Side-chain changes in a minibinder against a metallo-beta-lactamase domain-containing protein

The target is a metallo-beta-lactamase domain-containing protein from a Caldilineaceae bacterium.

Target sequence: MQPGGGHSFDFGYVKLTQAIHGSALPVNGLPYTFGLASGILLHAEGKTIYHAGDTALFSDMKLIGEDYPIDVAFLPIGDNYTMGPKDAAKAVTFLKPRIAVPIHYNTFPLIEQDPNEFLALLDDGVGLIMQPGESISL

Starting binder sequence: MRGTRLERREDGVLVLFAPATDSPDADSYVVAVVDRARGRLRAHRFPAENGRLSDETIAEVRALR

In silico complex, binder last:
Amino acid sequence: MQPGGGHSFDFGYVKLTQAIHGSALPVNGLPYTFGLASGILLHAEGKTIYHAGDTALFSDMKLIGEDYPIDVAFLPIGDNYTMGPKDAAKAVTFLKPRIAVPIHYNTFPLIEQDPNEFLALLDDGVGLIMQPGESISL
Amino acid sequence: MRGTRLERREDGVLVLFAPATDSPDADSYVVAVVDRARGRLRAHRFPAENGRLSDETIAEVRALR
Repeated sequence: MQPGGGHSFDFGYVKLTQAIHGSALPVNGLPYTFGLASGILLHAEGKTIYHAGDTALFSDMKLIGEDYPIDVAFLPIGDNYTMGPKDAAKAVTFLKPRIAVPIHYNTFPLIEQDPNEFLALLDDGVGLIMQPGESISL
Repeated sequence: MRGTRLERREDGVLVLFAPATDSPDADSYVVAVVDRARGRLRAHRFPAENGRLSDETIAEVRALR
């Protein structure tokens, strides 16, 4: 599958979406690309999960939100390499998810963020801070 | 490998959401549990170590219900 493509399975529908991010790592001074940046959308059991991946803000997030009502969106807020909190809050206005969960923050020094600053930019009840190991039923 | 893996089970499907890159800043995996018998969908968040799941975390993922 390529970004923008989807596949119907017996259990649901999986789509690779656009993501705007670099994916190269230096190895012995040479950049190595580890694949195309993408987000992932799963529609199953009448619910939709969207994981944006490591991405910048982009206006076609409106189109992603229109294809299926999104029940939970996982959005990066780390800044520097991806969206920061303000851009991720703008993405919420495009995607219109029922629940928005911040990801990709506080795992190394350049992406330290207070996830409550992101939540404070959203309408009440939309933002959810999930710790590693936690789950949500949709 | 792409950023999505599937593991089929008798009562449903595990769907791993791994971003398409193994960069050092890839740090959040999500696993969806599609419980077809009960008509439920759940999402679990897991940490990555250097962009990858540890063997211990993979075992936890496979044990999800």

All structures and binding outcomes described here are computed predictions, not measurements.

The first variant, L6D/V34R, has the starting binder as its parent. Binder L6, on strand 1, rests against target F9 and F11, while V34, on strand 3, meets target F11, A44 and E45. Predicted affinity falls sharply, and no reliable bound arrangement emerges. Placing charges against an aromatic patch is the likely cost, although neither change is tested alone.

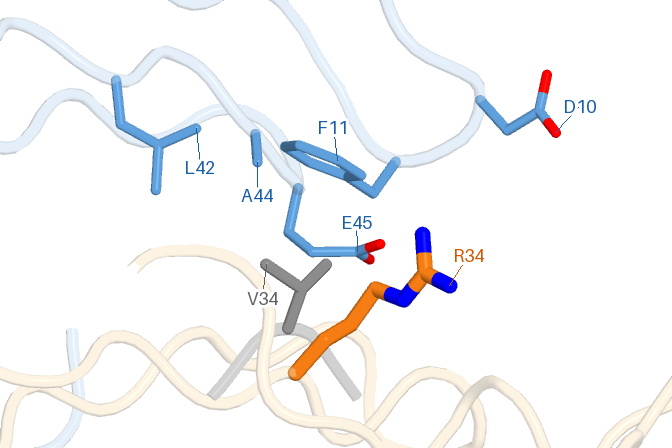
V34R near target F11, L42, A44 and E45, with the old side chain in gray, the new one in orange and target residues in blue. Here and below, any dashes link polar atoms that lie close in one sampled model; the text counts only contacts that most of the models share.

V30A shortens a strand 3 residue that lies against target H51 and F74. The calculation disfavors it. Alanine still reaches F74 but loses H51, which suggests that valine's branched side chain is useful for spanning the two rings.

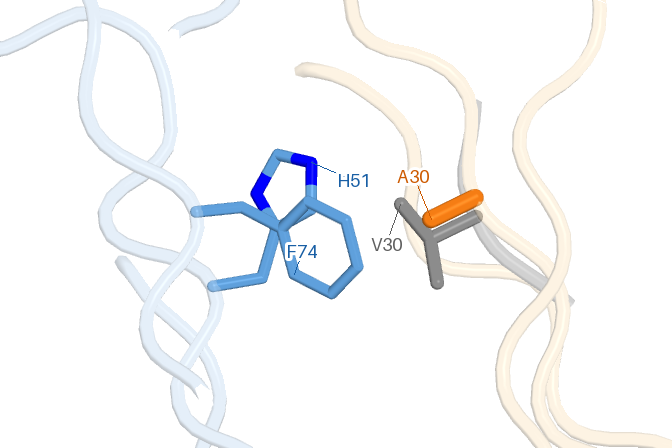
V30A beside target H51 and F74.

A43M lengthens a strand 4 residue that touches target F74 and pairs its backbone with that of target I136. This variant is inferior to the parent by the score. Methionine keeps both interactions and adds packing against target I49 and I136, so the contacts do not explain the loss. The longer side chain may fit only with strain.

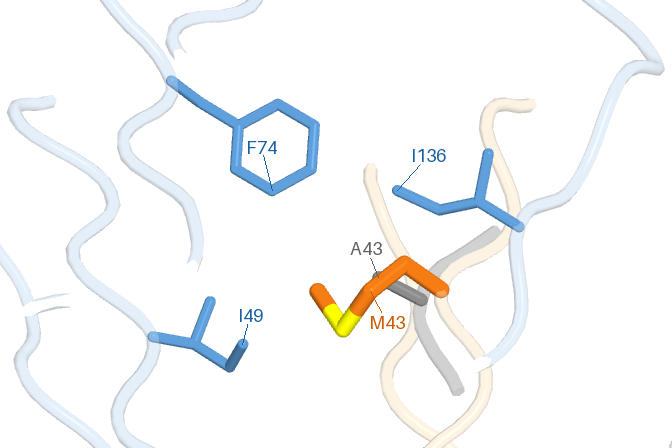
A43M among target I49, F74 and I136.

F46Y adds a hydroxyl to a strand 4 ring that only grazes target G133. Predicted affinity is essentially unchanged, and the parent stays. Tyrosine brushes target P132 and G133, probably too lightly to matter. Elsewhere, binder L14 takes over from V13 and V15 against target F11, with no net benefit.

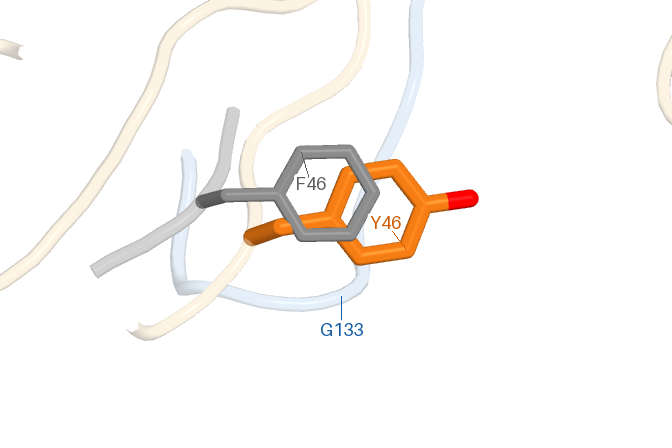
F46Y next to target G133.

D25S changes a binder loop residue that lies against target H104 and F108, makes a backbone hydrogen bond to H104, and sits near the like charge of target D54. The calculation has no clear preference, and the change is not kept. Serine hydrogen-bonds to H104, adds a backbone hydrogen bond to target T107 and still touches F108. Relief from repulsion may be offset by lost packing, including that of binder S28 against target I103.

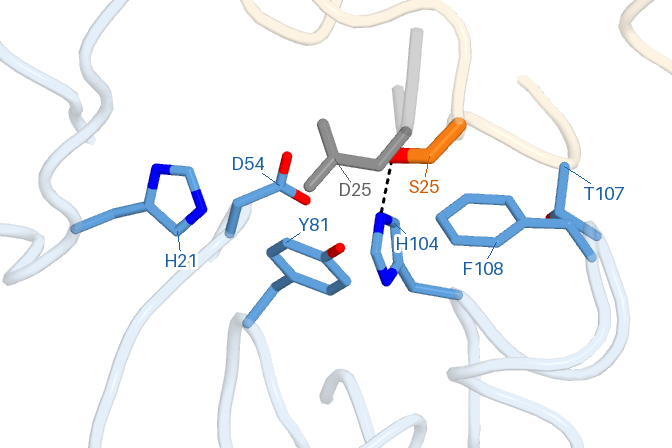
D25S with target D54, H104, T107 and F108.

A18I enlarges a strand 2 residue that scarcely reaches target I40. Predicted affinity rises, and this variant becomes the parent. Isoleucine settles against target I40 and H51, plausibly covering surface that alanine leaves open. Binder L14 and L16 also gain contact with target F11 and L42, respectively, while binder V13 and V15 leave F11. The strand thus seems to present a different set of side chains to the target.

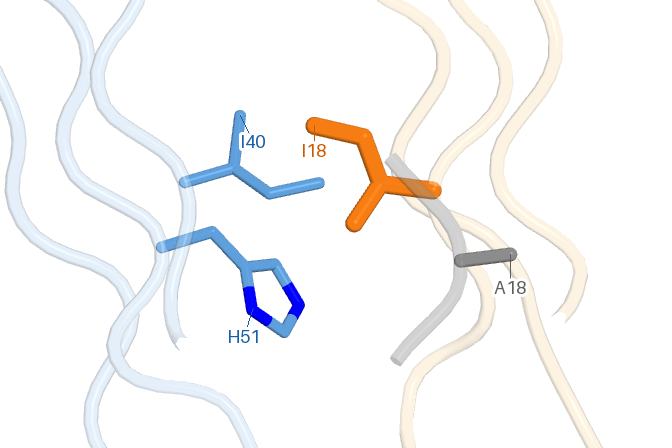
A18I beside target I40 and H51.

R36K/A43M pairs a loop change with the strand 4 methionine. Binder R36 forms a salt bridge with target D10, hydrogen-bonds to its backbone and touches target F11; A43 meets target F74 and the I136 backbone. The pair is disfavored by the calculation. Lysine keeps the hydrogen bond and reaches target E45, but gives up the salt bridge and F11. Methionine again adds packing on target I49 and I136. Since A43M is unfavorable alone in the earlier parent, lysine need not be responsible.

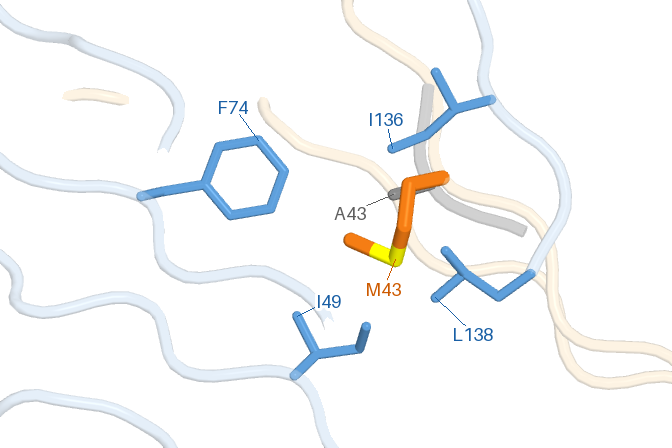
A43M with target I49, F74, I136 and L138.

P19I replaces a strand 2 proline in marginal contact with target H51. Predicted affinity falls. Isoleucine makes fuller contact with H51, but binder M1 loses its packing against target I40 and H51 and its backbone hydrogen bond to target S38. The larger residue appears to win its place at the expense of the binder's N-terminus.

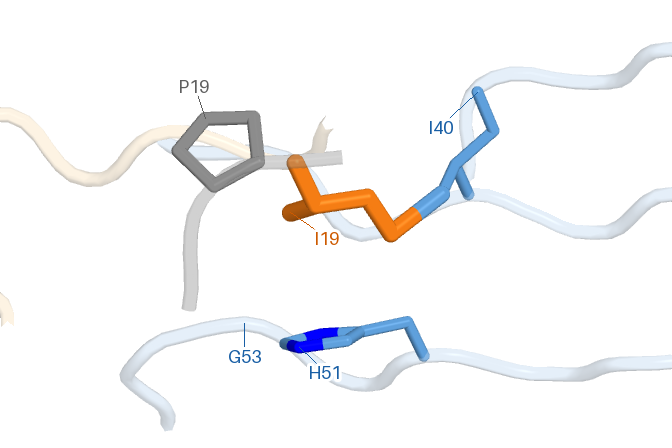
P19I near target I40, H51 and G53, with the old binder overlaid on the new pose.

A20G removes a methyl group from a binder loop that skims target H51, D54, I103 and H104. By the score the variant is level with the parent, which is retained. Glycine stays loosely near H51 and D54, and binder M1 loses contact with H51. The methyl group seems to contribute little.

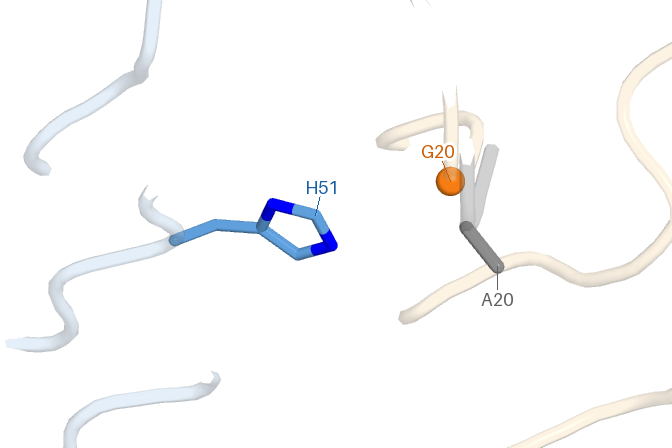
A20G beside target H51.

R42E/A43Y alters two neighbors on strand 4. Binder R42 touches and hydrogen-bonds to target S137, while A43 sits against target F74 and pairs with the I136 backbone. The calculation strongly disfavors this variant and cannot place it on the target with confidence. A bulky tyrosine could disrupt the strand pairing, in line with the methionine result at 43, but the charge reversal at 42 may also contribute.

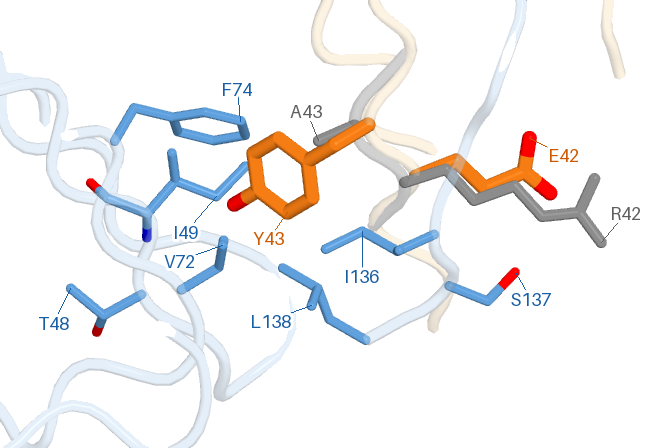
R42E/A43Y overlaid on the parent's pose, near target I49, F74, I136, S137 and L138.

I18G/V34I removes the binder side chain lying on target I40 and H51 and enlarges the one touching target A44 and E45. The result is inferior by the score. G18 makes no lasting contact, the binder shifts, and its M1 leaves target S38, I40 and H51. I34 adds target F11 and L42 to its neighbors. Loss of I18 is the likelier cause, given the earlier gain from A18I, though the two changes are not separated.

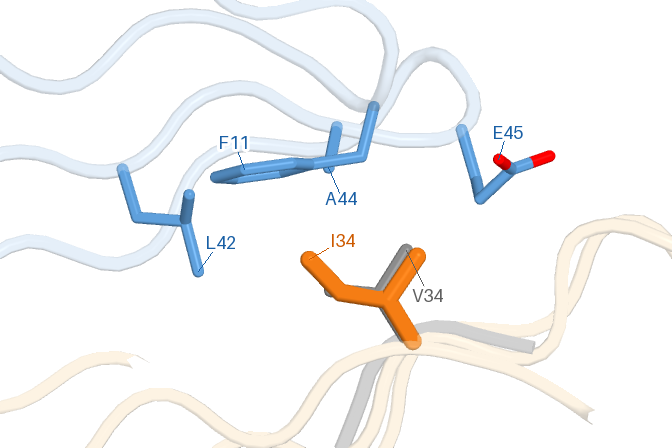
V34I among target F11, L42, A44 and E45.

R42H exchanges the strand 4 arginine that touches and hydrogen-bonds to target S137. Predicted affinity holds steady, and the parent keeps arginine. Histidine reproduces both interactions, suggesting that this position does not require a long, positively charged side chain.

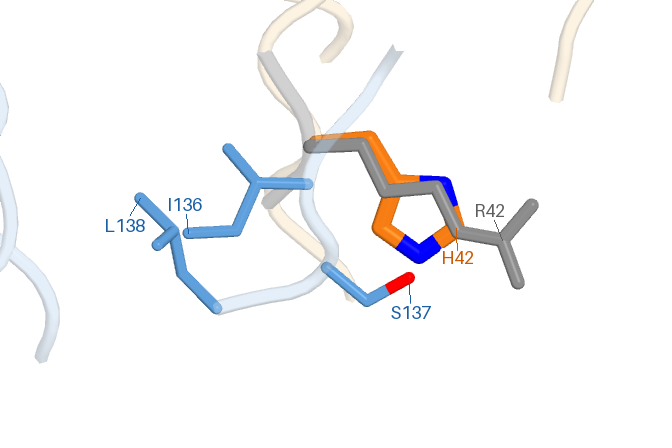
R42H alongside target I136, S137 and L138.

L14N puts a polar amide on strand 2 in place of a leucine that leans on target F11. The variant is superior by the score and becomes the parent, carrying A18I with it. Asparagine still touches F11. Binder L6 regains target F9 and binder V34 regains F11, while binder R36 loses its salt bridge with target D10. The contact at 14 does not itself explain the gain; the smaller residue may let nearby hydrophobic side chains seat better.

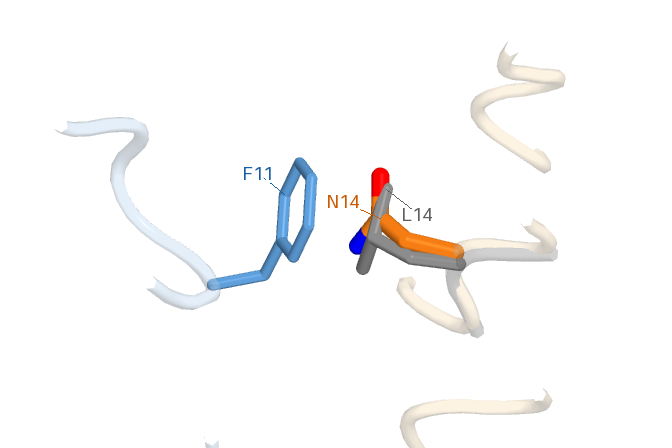
L14N next to target F11.

R2K/A32K changes a binder loop arginine resting on target F34 and a strand 3 alanine just within reach of target L42 and I49. Predicted affinity falls steeply. K2 has no stable partner, while K32 lies among target L42, I49 and F74 and hydrogen-bonds to target H51. Binder M1 loses target S38, I40 and G53. Burying a charge among hydrophobic residues probably costs more than a hydrogen bond repays, but the loosened N-terminus could matter too.

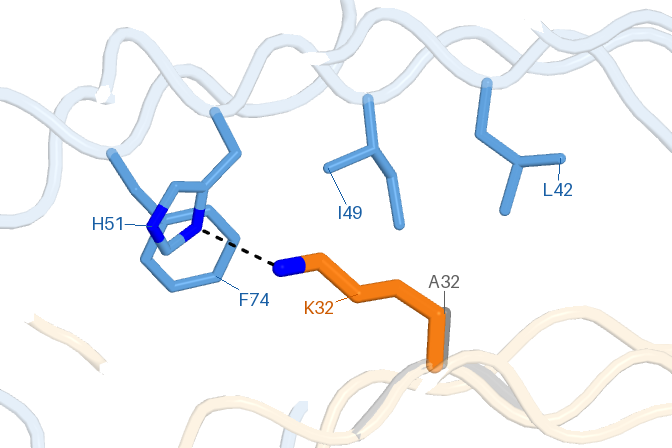
A32K among target L42, I49, H51 and F74.

A20E/D27K makes two changes in one binder loop. A20 lies at the fringe of target H51, D54 and I103, and D27 touches and hydrogen-bonds to target T107. The calculation favors the pair, and both changes pass into the parent. Glutamate extends along target I103 and H104 and hydrogen-bonds to the H104 backbone, whereas lysine touches T107 without the hydrogen bond. The new contacts point to E20, but K27 may help by offsetting the added negative charge, so neither can take sole credit.

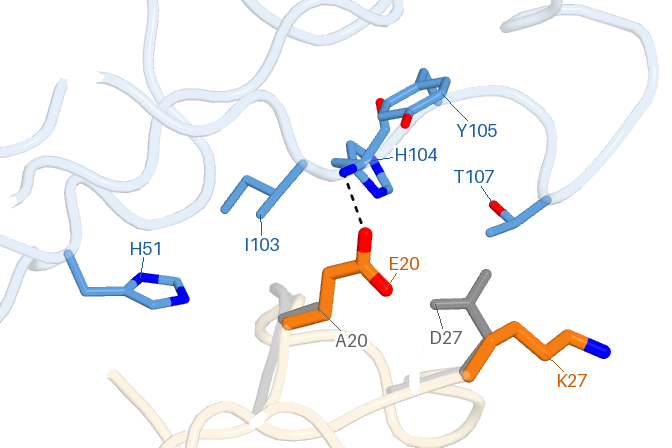
A20E/D27K with target H51, I103, H104, Y105 and T107.

R36P/R45L replaces two binder arginines. R36 touches target D10 and F11 and hydrogen-bonds to the D10 backbone. R45, on strand 4, lies on target M130, hydrogen-bonds to its backbone and pairs with target G133 and E134. Predicted affinity is about the same, and neither change is kept. Proline only brushes target F11 and E45, while leucine preserves the backbone pairing and covers target M130, Q131 and P132. That added packing may compensate for the lost arginine hydrogen bonds.

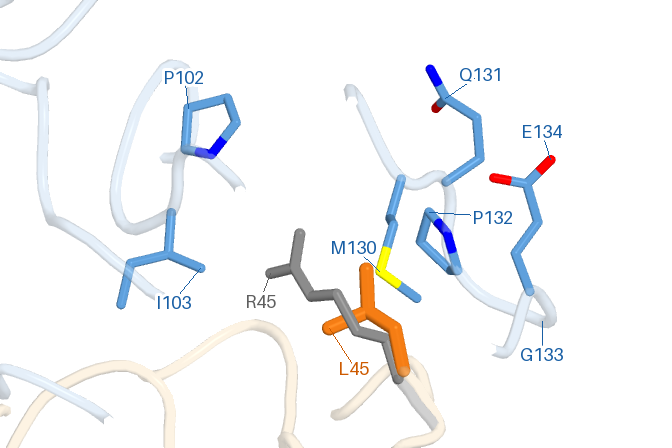
R45L near target M130, Q131, P132, G133 and E134.

The best design overall is L14N/A18I/A20E/D27K, which is far superior to the starting binder by the score and has a confidently predicted interface.

Final binder sequence: MRGTRLERREDGVNVLFIPETDSPDAKSYVVAVVDRARGRLRAHRFPAENGRLSDETIAEVRALR

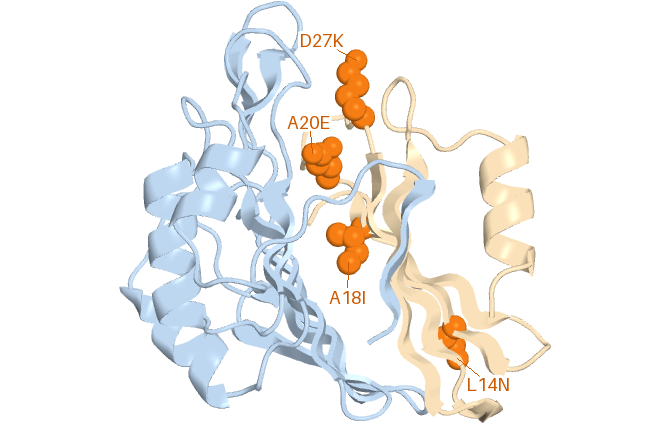
The whole final complex, with the target in pale blue, the binder in pale orange and side chains that differ from the start as orange spheres.

The predictions favor a binder that covers the target's strands with nonpolar side chains of fitting size. Isoleucine at binder position 18 spans target I40 and H51, and valine at 30 spans target H51 and F74; alanine is inferior at both. Binder L6, L16 and V34 extend this cover over target F9, F11, L42 and A44, although asparagine is preferred to leucine at neighboring position 14.

Polar contacts surround this core in the model. Binder L41, A43 and R45 pair their backbones with the target's C-terminal stretch, with small alanine favored at 43 and either arginine or histidine serving at 42. Binder R8 forms a salt bridge with target D10, and the combination of E20 and K27 suits target I103, H104 and T107.

The predictions argue against bulk at binder position 43 and against changes that dislodge binder M1 from target S38 and I40. They also suggest avoiding charges at binder positions 6, 32 and 34, though that evidence comes only from paired changes. Extra contacts alone are a poor guide on this target, since larger residues at 19 and 43 add them while predicted affinity falls.